Design review of a minibinder against an HPr domain-containing protein

The binder covers a mostly helical surface on an HPr domain-containing protein from unclassified Candidatus Omnitrophota. One part of that surface sets small alanines among an arginine, a glutamine and branched hydrophobic side chains. The adjoining part begins at a serine and is rich in methionine.

Target sequence: MVEKKLVIKNKSGLHARPAAIFVQIANKYDCEITVRKGNQKVNGKSIMGIMMLAAEMGSKIVIVAEGDDAVQAVQELESLLLSDNLENFDGKKEKKI

Starting design, a minibinder of 63 residues: PSPRENLIDILLWEKMLRKELREFKGKGGSKEEMRVYLKAARFFREEREEAIEEVKEDEAANQ

This is the structural model for those sequences.
């Protein structure tokens, strides 16, 4: 079992587009992936689940992965949430609000 | 990603969302869950419409 506490650095937070990218990555791995924010716990492989977290920039979340590829899954998801890759992934120039 | 790659990603995300909705309706999804789905669907539709215009502009510039 791999557990990683993160603070969302993406300016858009973990809503529609970032949530879809997160889920797309999570589905690449066989391990079970769960995401917690406070008392909310959702399936990390569900777009619906991730969006229901409504995690904004600066939110503290915990990624929990269990399975043979859990380390790789957490590392890639961490990279996504800690970087501006989502801004570049939008196909637009990065902007600060 | 290129404008076309961005559009392809959005289309995939819409497909994934529709699949989840079908499964939720089969299990008797709640009103709150449906509201979240509709909000996401609207967002991705708007993103798709913008991406289509970006593809058109990009392809015109490269022709």
């Amino acid at each position: 079992m791999v557990e990683k506490k993160l603070v969302i650095k993406n300016k858009s937070g973990l809503h529609a587009r970032p949530a879809a990218i997160f889920v797309q990555i999570a589905n690449k791995y066989d391990c079970e992936i769960t995401v917690r924010k406070g008392n909310q716990k959702v399936n990390g492989k569900s777009i619906m689940g991730i969006m229901m977290l409504a995690a904004e920039m600066g939110s503290k979340i915990v990624i929990v992965a269990e399975g043979d590829d859990a380390v790789q899954a957490v590392q890639e998801l961490e990279s996504l949430l800690l970087s501006d890759n989502l801004e570049n992934f939008d196909g637009k120039k990065e902007k600060k609000i | 990603p290129s404008p076309r790659e961005n559009l392809i990603d959005i289309l995939l995300w819409e497909k994934m969302l529709r699949k989840e909705l079908r499964e939720f309706k089969g299990k008797g999804g709640s009103k709150e869950e449906m509201r979240v789905y509709l909000k996401a669907a609207r967002f991705f539709r708007e993103e798709r419409e913008e991406a289509i215009e970006e593809v058109k502009e990009d392809e015109a510039a490269n022709q």

On the binder's first helix, Trp13 lies against target Arg17, Ala20 and Ile21, while Glu20 hydrogen-bonds to target Ser46 and the backbone of target Ile47 and Met48. The binder's second helix runs from target Met48, Met51 and Met52 across to Ala16, Arg17 and Ala20. All structures and binding effects here are computed, not measured, and may be mistaken.

1. The variant with Phe24→Tyr and Phe44→Ile shows poorer predicted binding than the starting design. At the start, Phe24 on the binder's first helix rests against target Met48, and Phe44 on its second helix covers target Ala16 and Ala20. Tyrosine adds a polar hydroxyl to a nonpolar contact, and isoleucine replaces a broad ring with a shorter, branched group. Either could be costly, but the variant has no reliable modelled placement and the two effects cannot be separated. The starting design remains the running best.

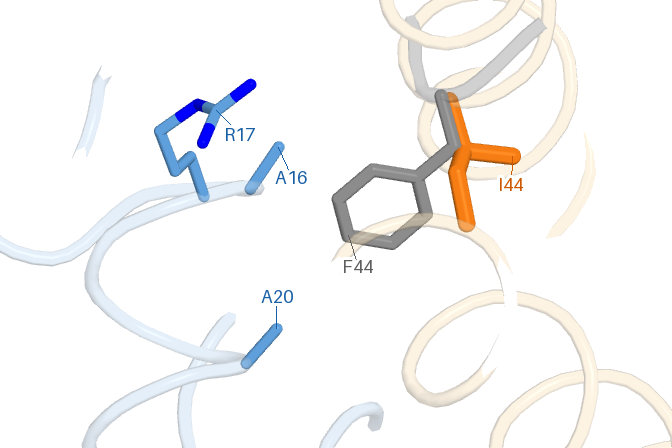
Phe44→Ile, with the variant laid onto the earlier design's pose, showing the old side chain in gray, the new one in orange and target Ala16, Arg17 and Ala20 in blue. These views use one predicted model apiece and draw its polar contacts as dashes; the description keeps to bonds found in a majority of the models.

2. Should Leu21→Tyr and Glu47→Asp be made, recognition of the target is predicted to improve greatly. Leu21, on the binder's first helix, has no consistent contact, whereas tyrosine reaches target Met48, and aromatic rings generally pair well with methionine. On the second helix, binder Asp47 keeps the salt bridge that glutamate makes with target Arg17, using a shorter, less flexible side chain. The gain may come from the added packing, a better-fitting bridge or both. This variant becomes the running best, and both changes carry forward.

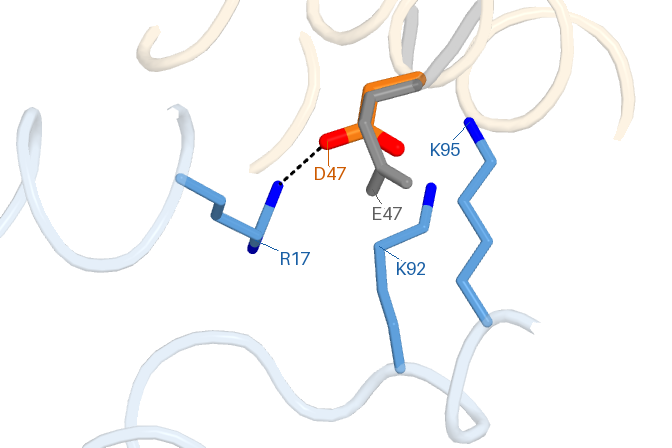
Glu47→Asp, shown with target Arg17, Lys92 and Lys95.

3. Introduce Trp13→Ser and what you get is a decline in predicted binding. The binder's tryptophan spreads over target Arg17, Ala20 and Ile21 and hydrogen-bonds to target Gln24, while serine only grazes target Ala20, Gln24 and Ile47. Binder Ile10 picks up a contact with target Arg17, but the salt bridge from binder Asp47 to that arginine disappears. Serine is probably too small to replace the ring's nonpolar surface, and Trp13 stays.

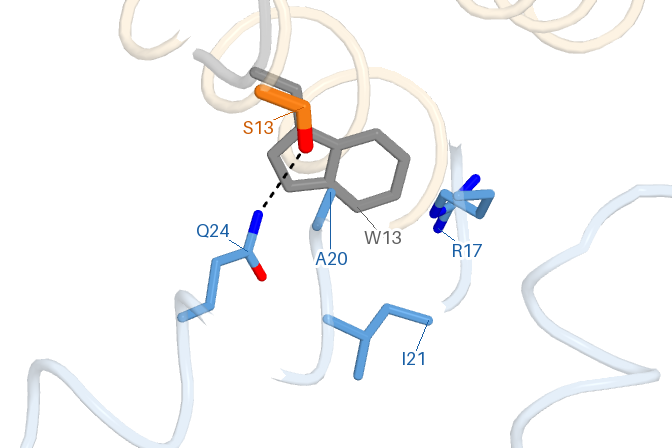
Trp13→Ser, shown with target Arg17, Ala20, Ile21 and Gln24.

4. The Pro1→Leu variant shows much poorer predicted binding. Proline, at the binder's N-terminus, sits against Phe89 in a target loop; with leucine, the binder cannot be placed on the target with any certainty. Proline's rigid ring often stacks well on aromatic side chains, which may matter here, although this contact hardly explains so large a loss. The running best keeps Pro1.

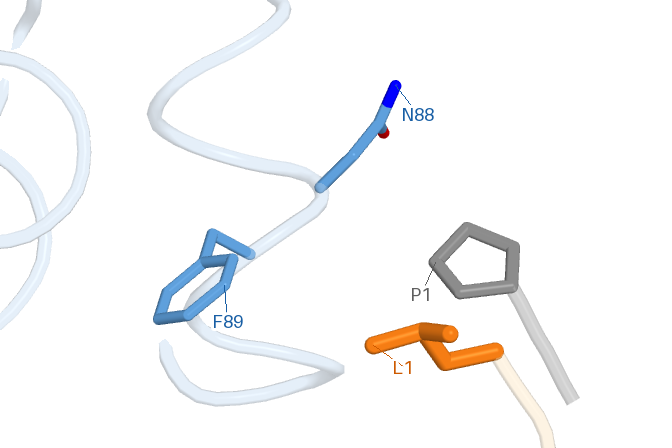
Pro1→Leu, shown with target Asn88 and Phe89.

5. Should Trp13→Asp and Glu33→Leu be made, recognition is expected to deteriorate sharply. In the running best, binder Trp13 covers the patch around target Ala20, and Glu33, on the binder's second helix, leans on target Met52. The variant yields no dependable bound arrangement, so its contacts are unknown. A charge in place of the tryptophan ring is a plausible cause, but this pair alone cannot assign the loss. Neither change is kept.

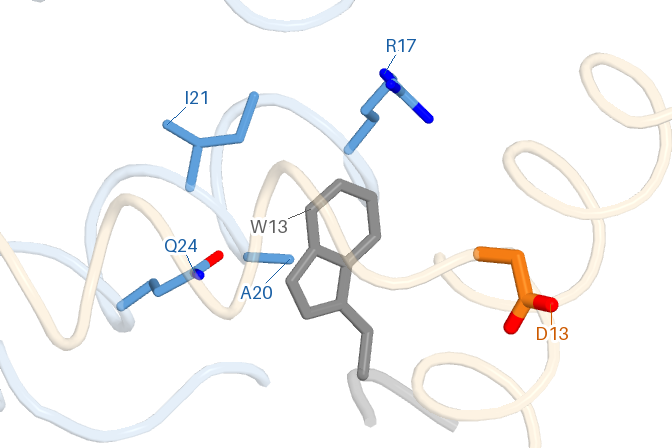
Trp13→Asp, with the double variant laid onto the earlier design's pose beside target Arg17, Ala20, Ile21 and Gln24.

6. Introduce Trp13→Asp alone and the result is a steep decline in predicted binding. Again no trustworthy complex emerges, so this change is enough to cause a large loss without Glu33→Leu. Aspartate lacks the ring that covers target Arg17, Ala20 and Ile21, and it cannot donate a hydrogen bond to target Gln24 as tryptophan can. Any attraction to the arginine apparently fails to compensate. The running best is unchanged.

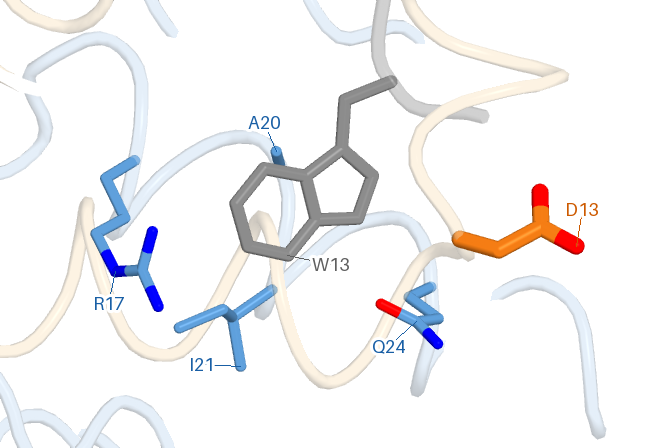
Trp13→Asp alone, laid onto the earlier design's pose beside target Arg17, Ala20, Ile21 and Gln24.

7. The Glu33→Met variant shows poorer computed binding. Both side chains lie against target Met52, so the more hydrophobic one gains no new partner, and the contacts do not explain the decline. Glutamate may suit a partly exposed position, touching the methionine with its carbon chain while its charge stays in water. Binder Glu33 is retained.

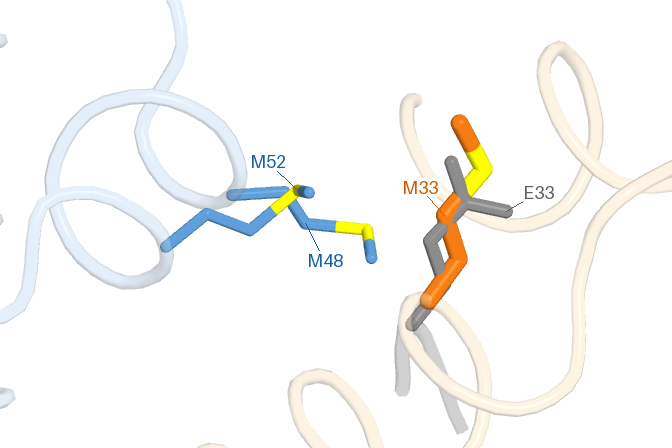
Glu33→Met, shown with target Met48 and Met52.

8. Should Glu46→His be made, recognition is predicted to continue essentially unaltered. Neither side chain at this position on the binder's second helix keeps up a contact with the target. That probably explains why trading a negative charge for an imidazole ring matters so little. The change is not carried forward.

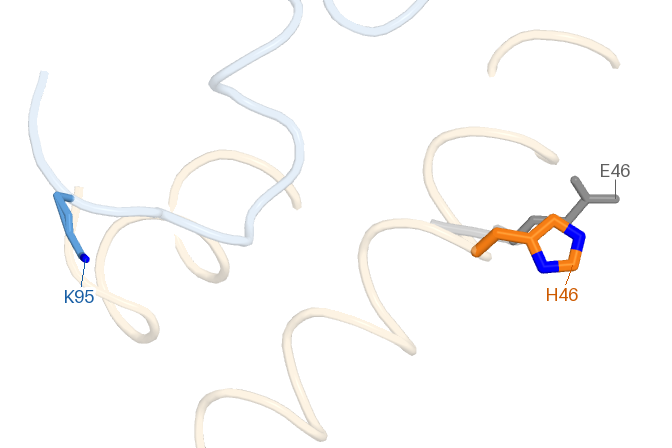
Glu46→His, shown with target Lys95.

9. Introduce Asp9→Tyr and Glu50→Asn and you get no appreciable shift in predicted binding. On the binder's first helix, Asp9 only brushes target Gln24, whereas tyrosine settles against both Gln24 and Phe89 of the target. Binder Met16 also gains contact with target Val23. Position 50, on the binder's second helix, has no lasting contact before or after. The added packing may be worth little, or the two changes may offset each other. Neither is kept.

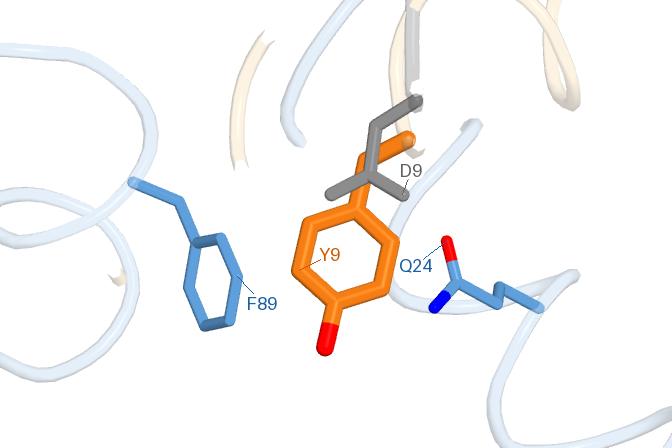
Asp9→Tyr, shown with target Gln24 and Phe89.

10. The Phe24→Ala variant shows weaker modelled binding. The binder's phenylalanine reaches target Met48, but alanine's methyl group has no regular partner on the target. Binder Glu33 comes into contact with that methionine instead, seemingly a poor substitute for an aromatic ring. Nonpolar cover at this spot appears useful, and Phe24 stays.

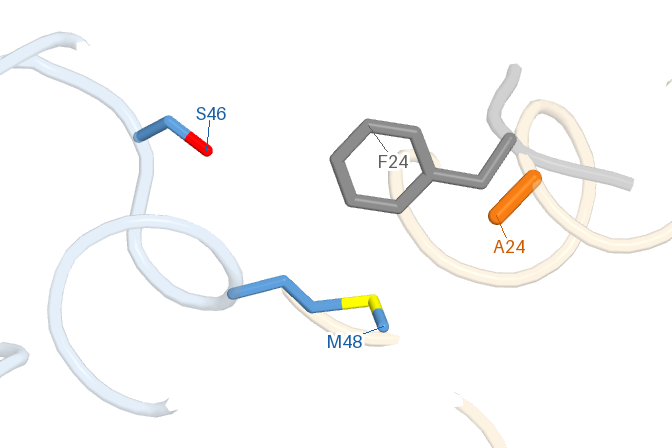
Phe24→Ala, shown with target Ser46 and Met48.

11. Should Trp13→Glu be made, predicted recognition deteriorates severely. Glutamate still touches target Ala20 but gives up the packing against target Arg17 and Ile21 and the hydrogen bond to Gln24. The effects spread: binder Ile10 meets target Arg17, binder Met16 meets target Gln24, and binder Leu17 moves from target Met48 to Ile47. Binder Glu33 loses target Met52, and binder Asp47 loses its salt bridge to target Arg17. Together with the serine and aspartate results, this suggests that the large ring helps seat the whole interface. The running best keeps it.

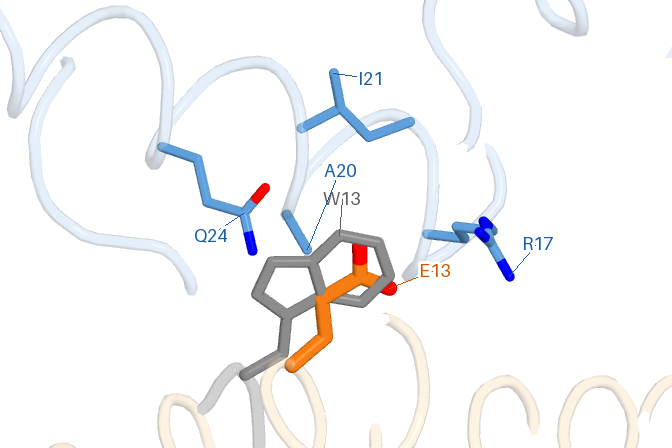
Trp13→Glu, shown with target Arg17, Ala20, Ile21 and Gln24.

12. Introduce Phe44→Leu and what you get is a large decline in predicted binding. Binder Phe44 lies over target Ala16 and Ala20, whose small side chains leave room for a broad ring. The leucine variant has no well-defined position on the target. Since leucine is hydrophobic and favors helices, the likely shortfall is in reach and flat surface. Phe44 is retained.

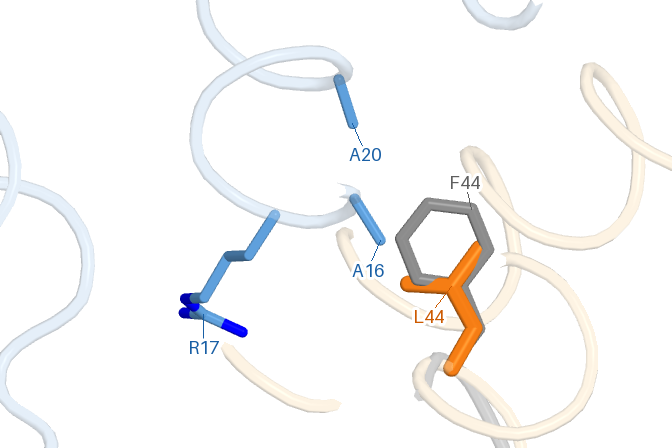
Phe44→Leu, laid onto the earlier design's pose beside target Ala16, Arg17 and Ala20.

13. The Phe43→Ile variant shows about the same predicted binding. In the running best, Phe43 on the second helix touches target Ala16, and isoleucine preserves that contact. This position therefore seems not to need an aromatic ring, unlike its binder neighbor Phe44. The change is not carried forward.

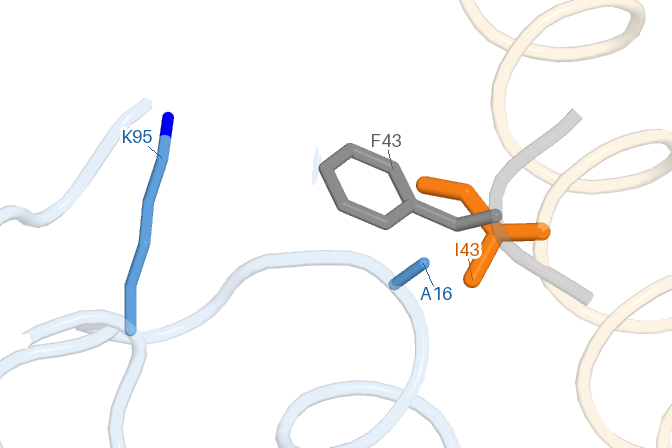
Phe43→Ile, shown with target Ala16 and Lys95.

14. Should Phe43→Glu be made, recognition is expected to improve. Like phenylalanine, glutamate rests against target Ala16, but it also hydrogen-bonds to that residue's backbone and to target His15 in the adjoining loop. Binder Lys39 additionally gains contact with target Met51. Backbone amides at the start of a helix often lack partners, so a carboxylate probably satisfies polar groups that neither phenylalanine nor isoleucine can. This variant becomes the running best.

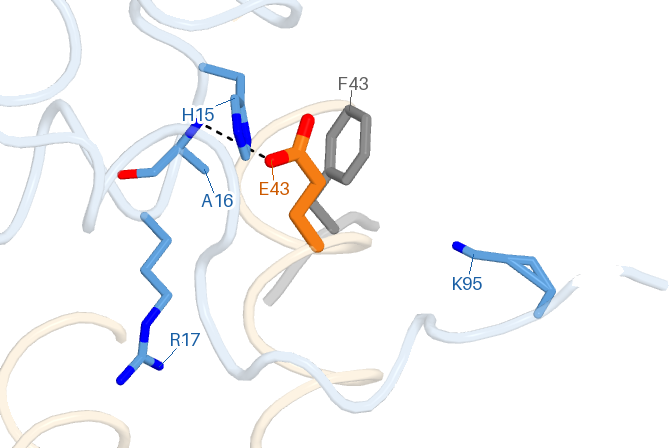
Phe43→Glu, shown with target His15, Ala16, Arg17 and Lys95.

15. Introduce Gly29→Met and you get an improvement in predicted binding. Gly29, in the loop between the binder's helices, has no persistent target contact, and methionine only just reaches target Met48. Elsewhere, binder Met16 gains contact with target Val23, while binder Tyr21 loses its contact with target Met48. These small exchanges do not clearly explain the gain, though replacing a flexible glycine may alter how the loop holds the helices. The change is carried into a new running best.

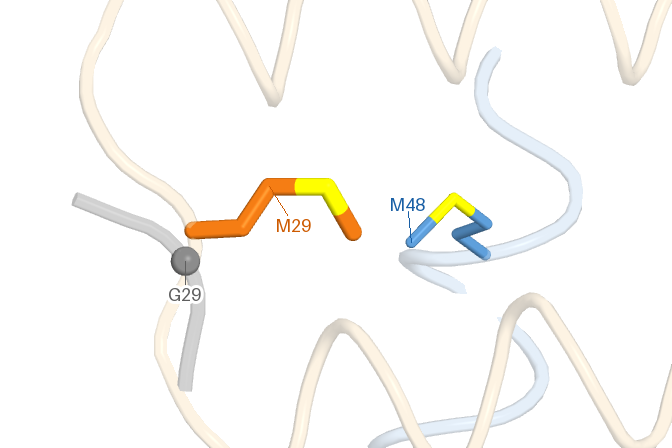
Gly29→Met, shown with target Met48.

16. The Phe44→Val variant shows far poorer predicted binding. In the running best, binder Phe44 touches target Ile47 as well as Ala16 and Ala20, linking the two parts of the site. With valine, no credible bound structure is obtained. Valine is shorter and less favorable in a helix, but leucine also fares badly here, so loss of the ring is the likelier common cause. Phe44 stays.

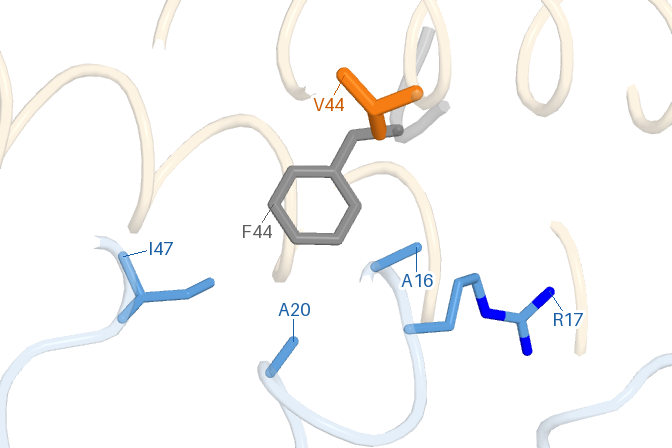
Phe44→Val, laid onto the earlier design's pose beside target Ala16, Arg17, Ala20 and Ile47.

The best design overall is variant 15, which carries Leu21→Tyr, Gly29→Met, Phe43→Glu and Glu47→Asp. It is predicted to bind far better than the starting design, and its interface is modelled with confidence.

Final sequence: PSPRENLIDILLWEKMLRKEYREFKGKGMSKEEMRVYLKAAREFREDREEAIEEVKEDEAANQ

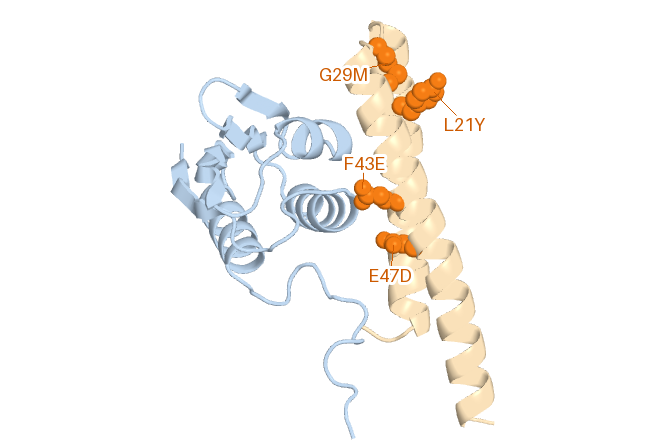
The whole final complex, with the target in pale blue, the binder in pale orange and the side chains that differ from the start as orange spheres.

For this target, the predictions favor large aromatic side chains over the patch around target Ala16 and Ala20. Binder Trp13 supplies broad packing and a hydrogen bond to target Gln24, and binder Phe44 spans the alanines and target Ile47. They also favor keeping binder Phe24 against target Met48, binder Pro1 against target Phe89, and binder Glu33 beside target Met52. Binder Leu17, Val36, Tyr37, Lys39 and Ala40 complete the cover of the target's methionines, though none is varied here. Methionine is preferred to glycine at binder position 29, for reasons that remain unclear.

Around that core, the predictions favor acidic side chains with specific partners, most clearly binder Glu43 at target His15 and the Ala16 backbone. Binder Asp47 pairs with target Arg17, but its benefit is seen only together with binder Tyr21. The final model also has hydrogen bonds from binder Glu20 to target Ser46 and the following backbone, a hydrogen bond from binder Asn6 to target Arg17, and a salt bridge from binder Glu50 to target Lys92, none of them tested in isolation.

The predictions argue against small or acidic residues at binder position 13, aliphatic replacements at 44, alanine at 24, leucine at 1 and methionine at 33. Added hydrophobicity alone is no dependable route to better predicted binding: the favored pattern is broad rings over the target's nonpolar patches and carboxylates where it offers hydrogen-bond donors.